Biochemist: The target is an LXG domain-containing protein from Eubacteriales.

Target sequence: MNKWKYKLESQGRKLRELLDKDDTITTIVEIYNQMEVCLKSLLKMLVPRDLEEWKYDIESMIEDIQMACPDIEDPELNYNDEEAILNRYLKDFYDLCDSMRVWIGLGIHP

Starting minibinder: MSKAEQSRKIDKMFSLIGDAAITNSPEEKARATRRAEKIKQQLRPAFNGRERFLMDRSLKIANAITVEKELEDAS

Folding the sequences together gives this model.
Amino acid sequence: MNKWKYKLESQGRKLRELLDKDDTITTIVEIYNQMEVCLKSLLKMLVPRDLEEWKYDIESMIEDIQMACPDIEDPELNYNDEEAILNRYLKDFYDLCDSMRVWIGLGIHP
Amino acid sequence: MSKAEQSRKIDKMFSLIGDAAITNSPEEKARATRRAEKIKQQLRPAFNGRERFLMDRSLKIANAITVEKELEDAS
Repeated sequence: MNKWKYKLESQGRKLRELLDKDDTITTIVEIYNQMEVCLKSLLKMLVPRDLEEWKYDIESMIEDIQMACPDIEDPELNYNDEEAILNRYLKDFYDLCDSMRVWIGLGIHP
Repeated sequence: MSKAEQSRKIDKMFSLIGDAAITNSPEEKARATRRAEKIKQQLRPAFNGRERFLMDRSLKIANAITVEKELEDAS
């Protein structure tokens, strides 16, 4: 199977797993972790291409989400507050990826 | 909509997203994309707010994976 088709199909299985969980901080942490995995994968692909502006933006977002990701052990956490924070980062994550897709479509070598 | 039906539709939706990502045919890409969007619109009314949030998140991650592929193709 094509590795990209496999990766994309795997998101369906991951969604089904998340749907089976209760609304918990653990679910939020898993989503932050999945964003981080994606960002690190993008960063790895950008390093050999010397795309410094994208590398900076990706590294900055990785740092931001690592700092934002809640500590499961923190008794003061409020699920709704943490979900709202996550939703803001998900929007930023999507916007970054969408900008990269536009840039790739306009690039010298698409 | 039953849980089993939701699972089948979720799996089919991401299979179609995968098909759209890897095809070289613009017509096949457009068709798979339309079909995946139709399934999304079928799932949304069956989902509560949390379920819609999780689905929207998974679609955003899928978009990031598509960017990874497009970047690899451009290299």

Structural biologist: The structures and binding effects are all computed, with no experimental test behind them.

Biochemist: Which way does predicted affinity move with the binder swap D19T?

Structural biologist: It stays put. On helix 1, a salt bridge to target K5 becomes a hydrogen bond, so the charge seems dispensable. We keep D19.

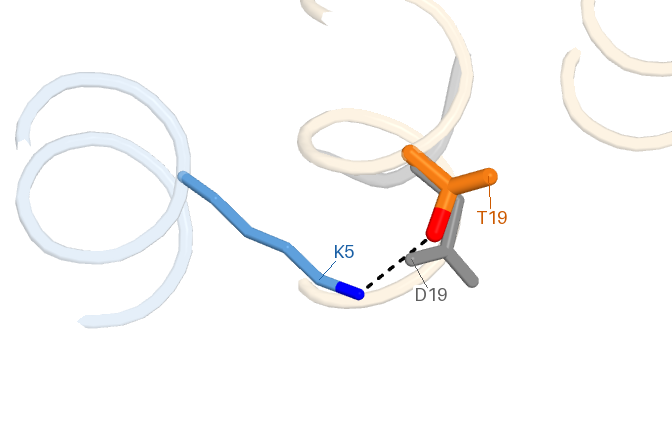
D19T beside target K5, with the old side chain gray, the new one orange and target residues blue. The close-ups each come from a single predicted structure, whose polar contacts are dashed; some don't hold up in repeat predictions, and the text doesn't count them.

Biochemist: Is the I10D mutant predicted to be affinity-enhancing, affinity-reducing or neutral?

Structural biologist: Sharply affinity-reducing. I10, on helix 1, rests against target G12, L15 and R16. The mutant cannot be placed reliably, but burying a charge there is probably costly. I10 stays.

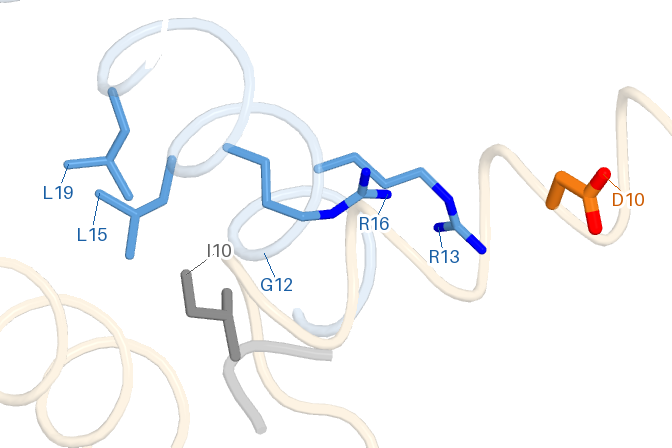
I10D laid onto the earlier design's pose, with target G12, L15 and R16.

Biochemist: How would you class the modeled effect of E68M on affinity?

Structural biologist: Strongly enhancing. On helix 3, glutamate hydrogen-bonds to target S41 but lies among the greasy W4, L42 and M45. Methionine touches all four and adds C38, though binder F53 loses target L86. An uncharged chain probably suits this pocket because it sheds water more easily. This becomes the best design so far.

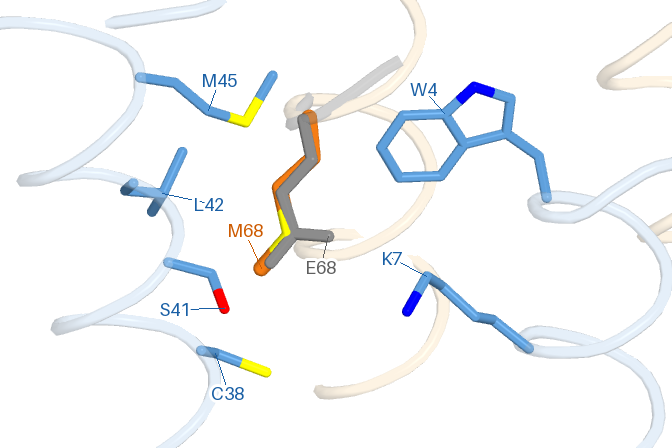
E68M among target W4, C38, S41, L42 and M45.

Biochemist: From there, where does S15R take predicted affinity?

Structural biologist: Nowhere much. Serine on helix 1 hydrogen-bonds to target E9. Arginine still touches E9 but forms no salt bridge, despite the opposite charge. Serine remains.

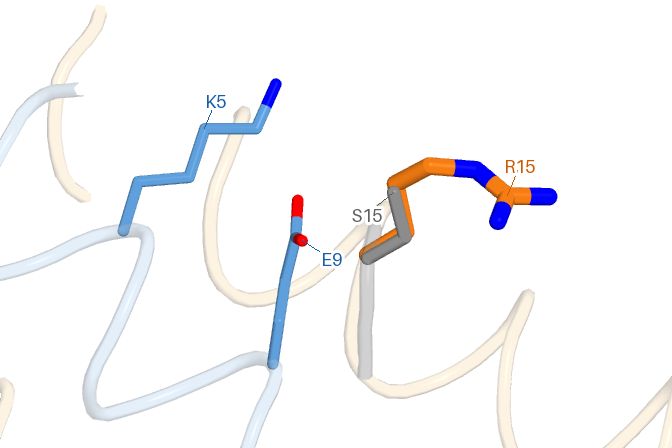
S15R near target K5 and E9.

Biochemist: How does the N63E mutant rate for expected affinity?

Structural biologist: Affinity-reducing, so we drop it. This helix 3 position keeps target Y94 and trades a hydrogen bond to R101 for a salt bridge. However, binder I61 loses target M35 and C38, and binder A64 also loses C38. That lost packing may outweigh the new charge pair.

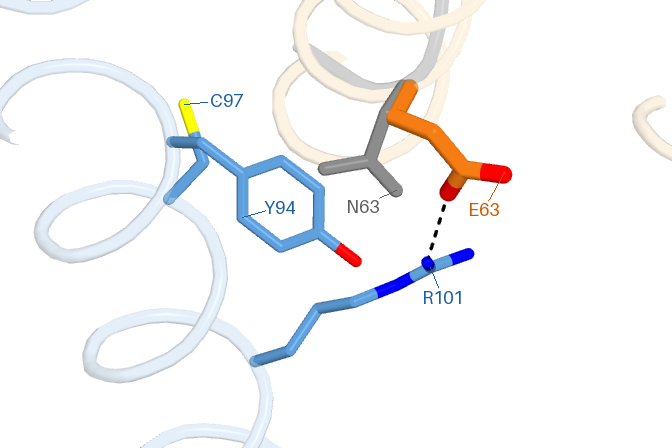
N63E with target Y94, C97 and R101.

Biochemist: Is A64M enhancing, neutral or detrimental for modeled binding?

Structural biologist: Neutral. Alanine on helix 3 meets target C38 and F93, while methionine reaches L42, F93, L96 and C97. Meanwhile binder I61 loses target M35, C38 and F93, so the bulk seems only to redistribute packing. Alanine stays.

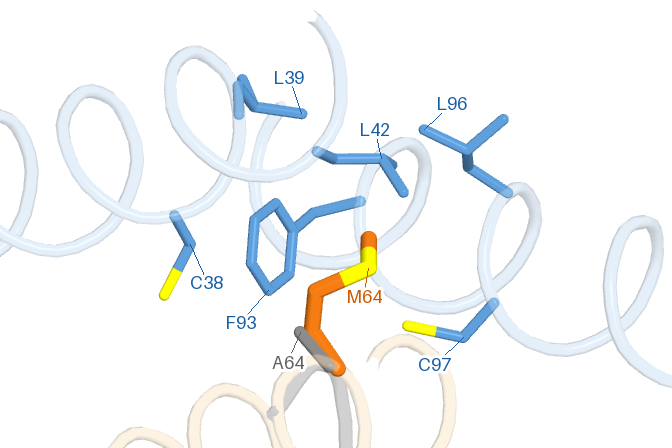
A64M among target C38, L42, F93, L96 and C97.

Biochemist: Does predicted affinity rise or fall with R50K?

Structural biologist: Neither. In the best design so far, this helix 3 arginine only grazes target T27 and Y79. Lysine forms a salt bridge with target D23 without evident benefit, so we retain arginine.

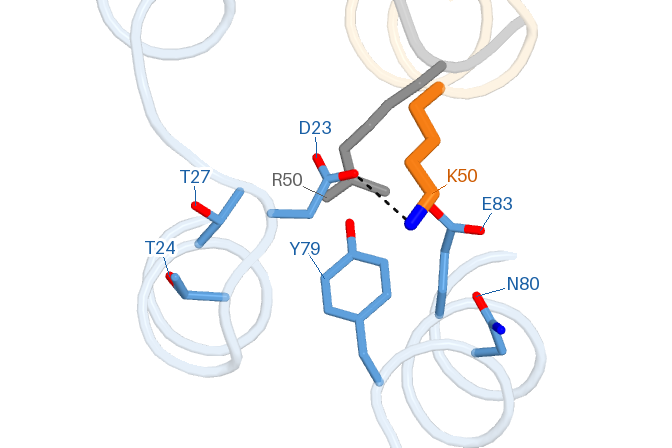
R50K near target D23, T27 and Y79.

Biochemist: What affinity class is predicted for the I22V mutant?

Structural biologist: Neutral. The shorter valine on helix 1 still reaches target N2 and K5, and binder F53 regains target L86. Isoleucine's extra carbon seems unimportant, but it stays.

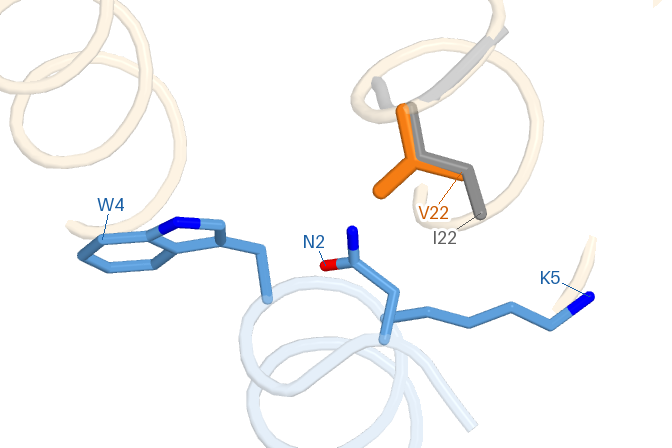
I22V beside target N2, W4 and K5.

Biochemist: And the computed effect of I10F on binding?

Structural biologist: Neutral, so I10 remains. The ring keeps target G12 and R16 but loses L15, and binder I61 loses target C38. Given the aspartate result, nonpolar character may matter more here than exact shape.

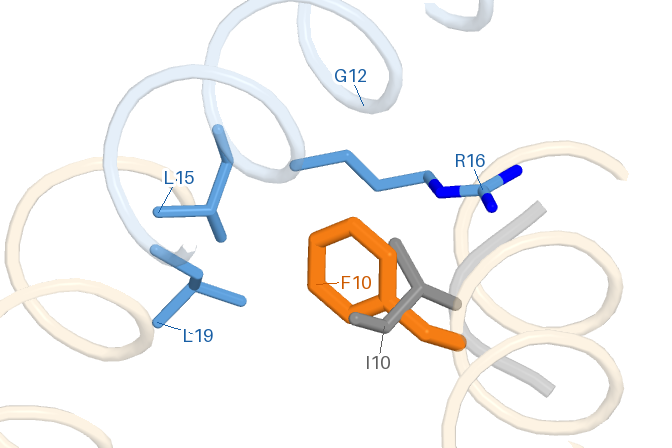
I10F against target G12, L15 and R16.

Biochemist: In which direction does S75Q shift expected affinity?

Structural biologist: It holds level. The binder's terminal serine hydrogen-bonds to target R49, whereas glutamine simply leans on it. A bond at a loose chain end is probably worth little. We keep serine.

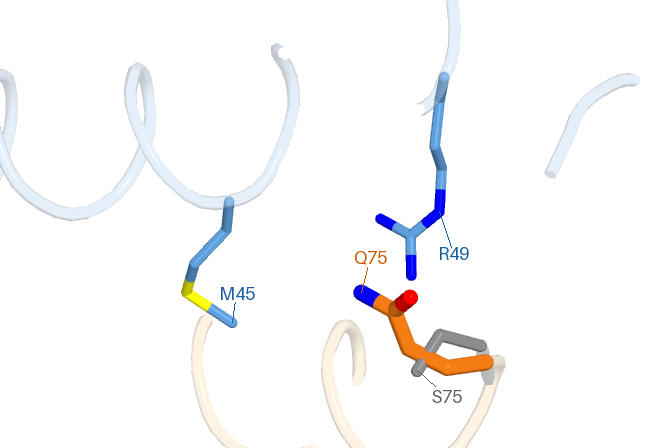
S75Q with target M45 and R49.

Biochemist: Is the M55I mutant modeled as a stronger, weaker or equivalent binder?

Structural biologist: Equivalent. Both side chains reach from helix 3 to target L15, which apparently accepts either a flexible or a branched hydrophobic partner. Methionine stays.

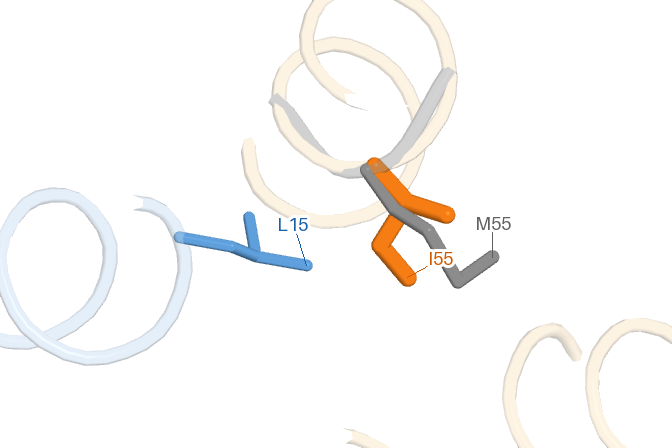
M55I beside target L15.

Biochemist: Does T66V help, harm or leave predicted binding alone?

Structural biologist: It leaves it about the same. Threonine on helix 3 just brushes target L8 and R101. The similarly shaped but nonpolar valine settles against L8, while binder I61 loses target C38. The swap isn't carried forward.

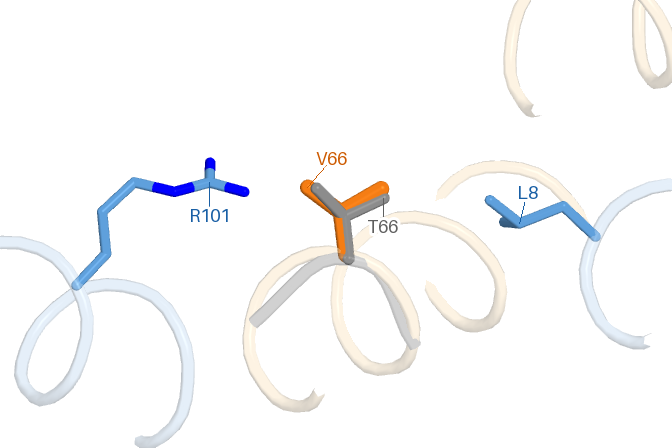
T66V with target L8 and R101.

Biochemist: Where does modeled affinity go with I22L?

Structural biologist: It hardly moves. Leucine adds target W4 to N2 and K5, and binder F53 regains target L86. Together with valine, that suggests a position tolerant of different aliphatic shapes. I22 remains.

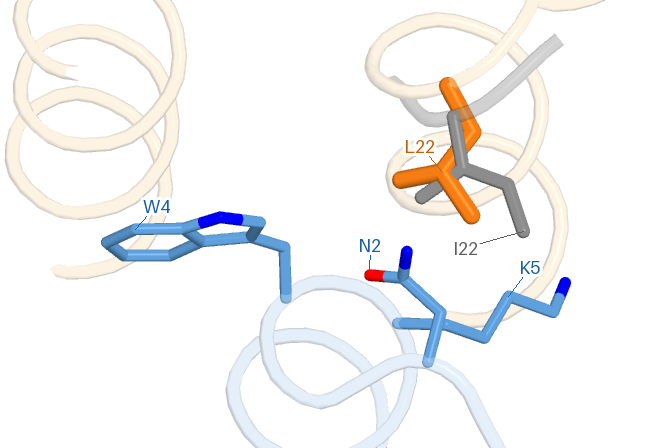
I22L near target N2, W4 and K5.

Biochemist: How would you classify the R57A mutant?

Structural biologist: Affinity-enhancing, by prediction. Arginine on helix 3 lies against target I31 and L90 and hydrogen-bonds to Q34. Alanine gives up that bond but keeps both hydrophobic neighbors. Binder F14 gains target L15 and binder F53 gains target L86, while binder I61 and I65 lose target C38 and Q11, respectively. Removing a long, charged chain may let the helices seat more comfortably. It joins E68M in the best design so far.

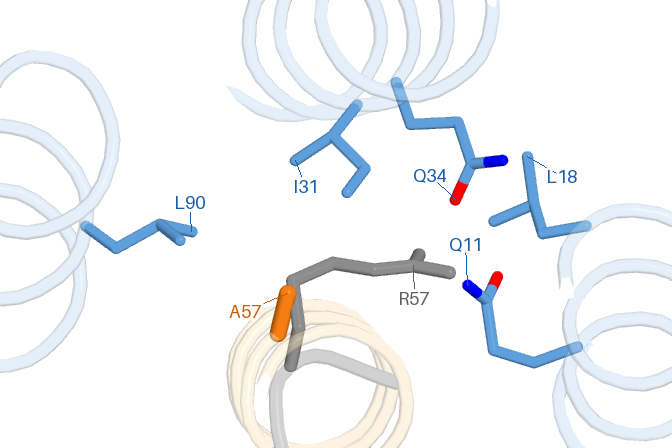
R57A among target I31, Q34 and L90.

Biochemist: On that background, what is the expected effect of S7E on affinity?

Structural biologist: Neutral. Serine on helix 1 scarcely reaches target R16. Glutamate makes a salt bridge to it but also approaches target D20, so attraction and repulsion may cancel. Serine stays.

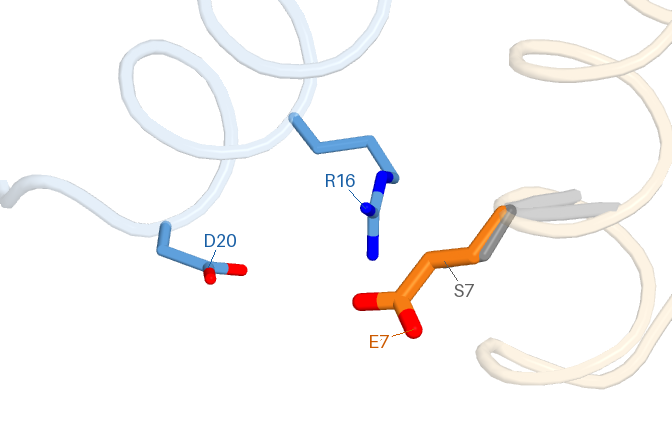
S7E near target R16 and D20.

Biochemist: Which way does V67M move predicted affinity?

Structural biologist: Neither way, appreciably. Valine on helix 3 contacts target C97 and R101, and methionine adds L42, M100 and I104. But binder I61 loses target M35 and F93, and binder E70 loses its packing against target R101, perhaps offsetting the gain. We keep valine.

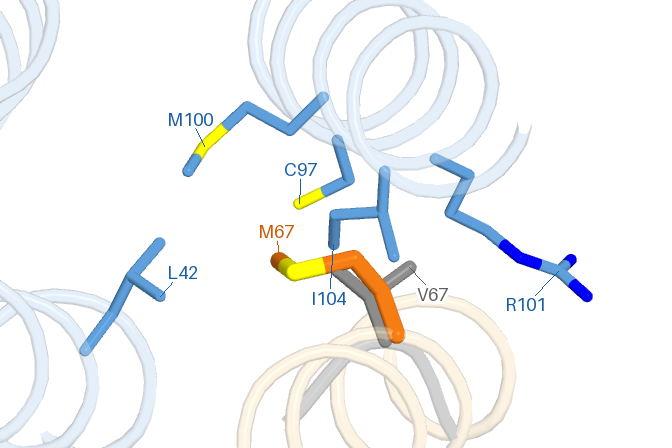
V67M among target L42, C97, M100, R101 and I104.

Biochemist: Which design is best overall?

Structural biologist: The one carrying E68M+R57A, which is predicted to bind far better than the start and has a confidently modeled interface.

Final sequence: MSKAEQSRKIDKMFSLIGDAAITNSPEEKARATRRAEKIKQQLRPAFNGRERFLMDASLKIANAITVMKELEDAS

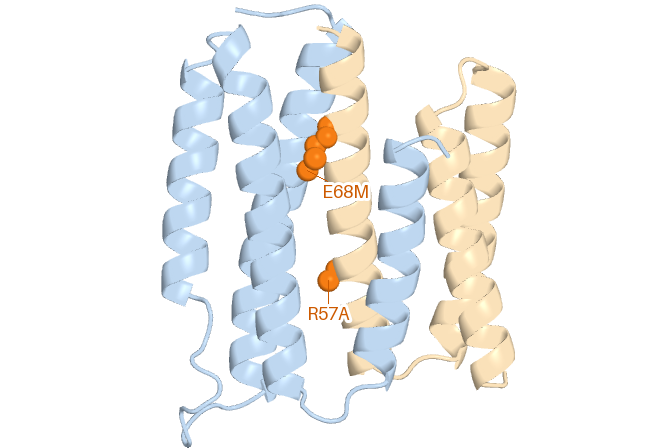
The whole final complex, with the target pale blue, the binder pale orange and E68M+R57A as orange spheres.

Biochemist: So what does this target want from a binder?

Structural biologist: The predictions favor a largely nonpolar face spread over two helices. On binder helix 3, that means methionine at 68, in the pocket lined by target W4, C38, L42 and M45, and a small alanine at 57, against target I31 and L90. Binder F53, L54, I61, I65 and L71 supply further packing, though no swap tests them directly. On helix 1, a hydrophobic residue at 10, either isoleucine or phenylalanine, joins binder F14 over target G12.

The models disfavor acidic side chains at binder positions 10 and 68, and prefer asparagine to glutamate at 63. Extra bulk at 64 or 67 brings no net gain, possibly because it disturbs binder I61, and the polar swaps at 7, 15, 19, 50 and 75 change little. Overall, predicted binding benefits more from fitting the target's hydrophobic patches than from adding salt bridges.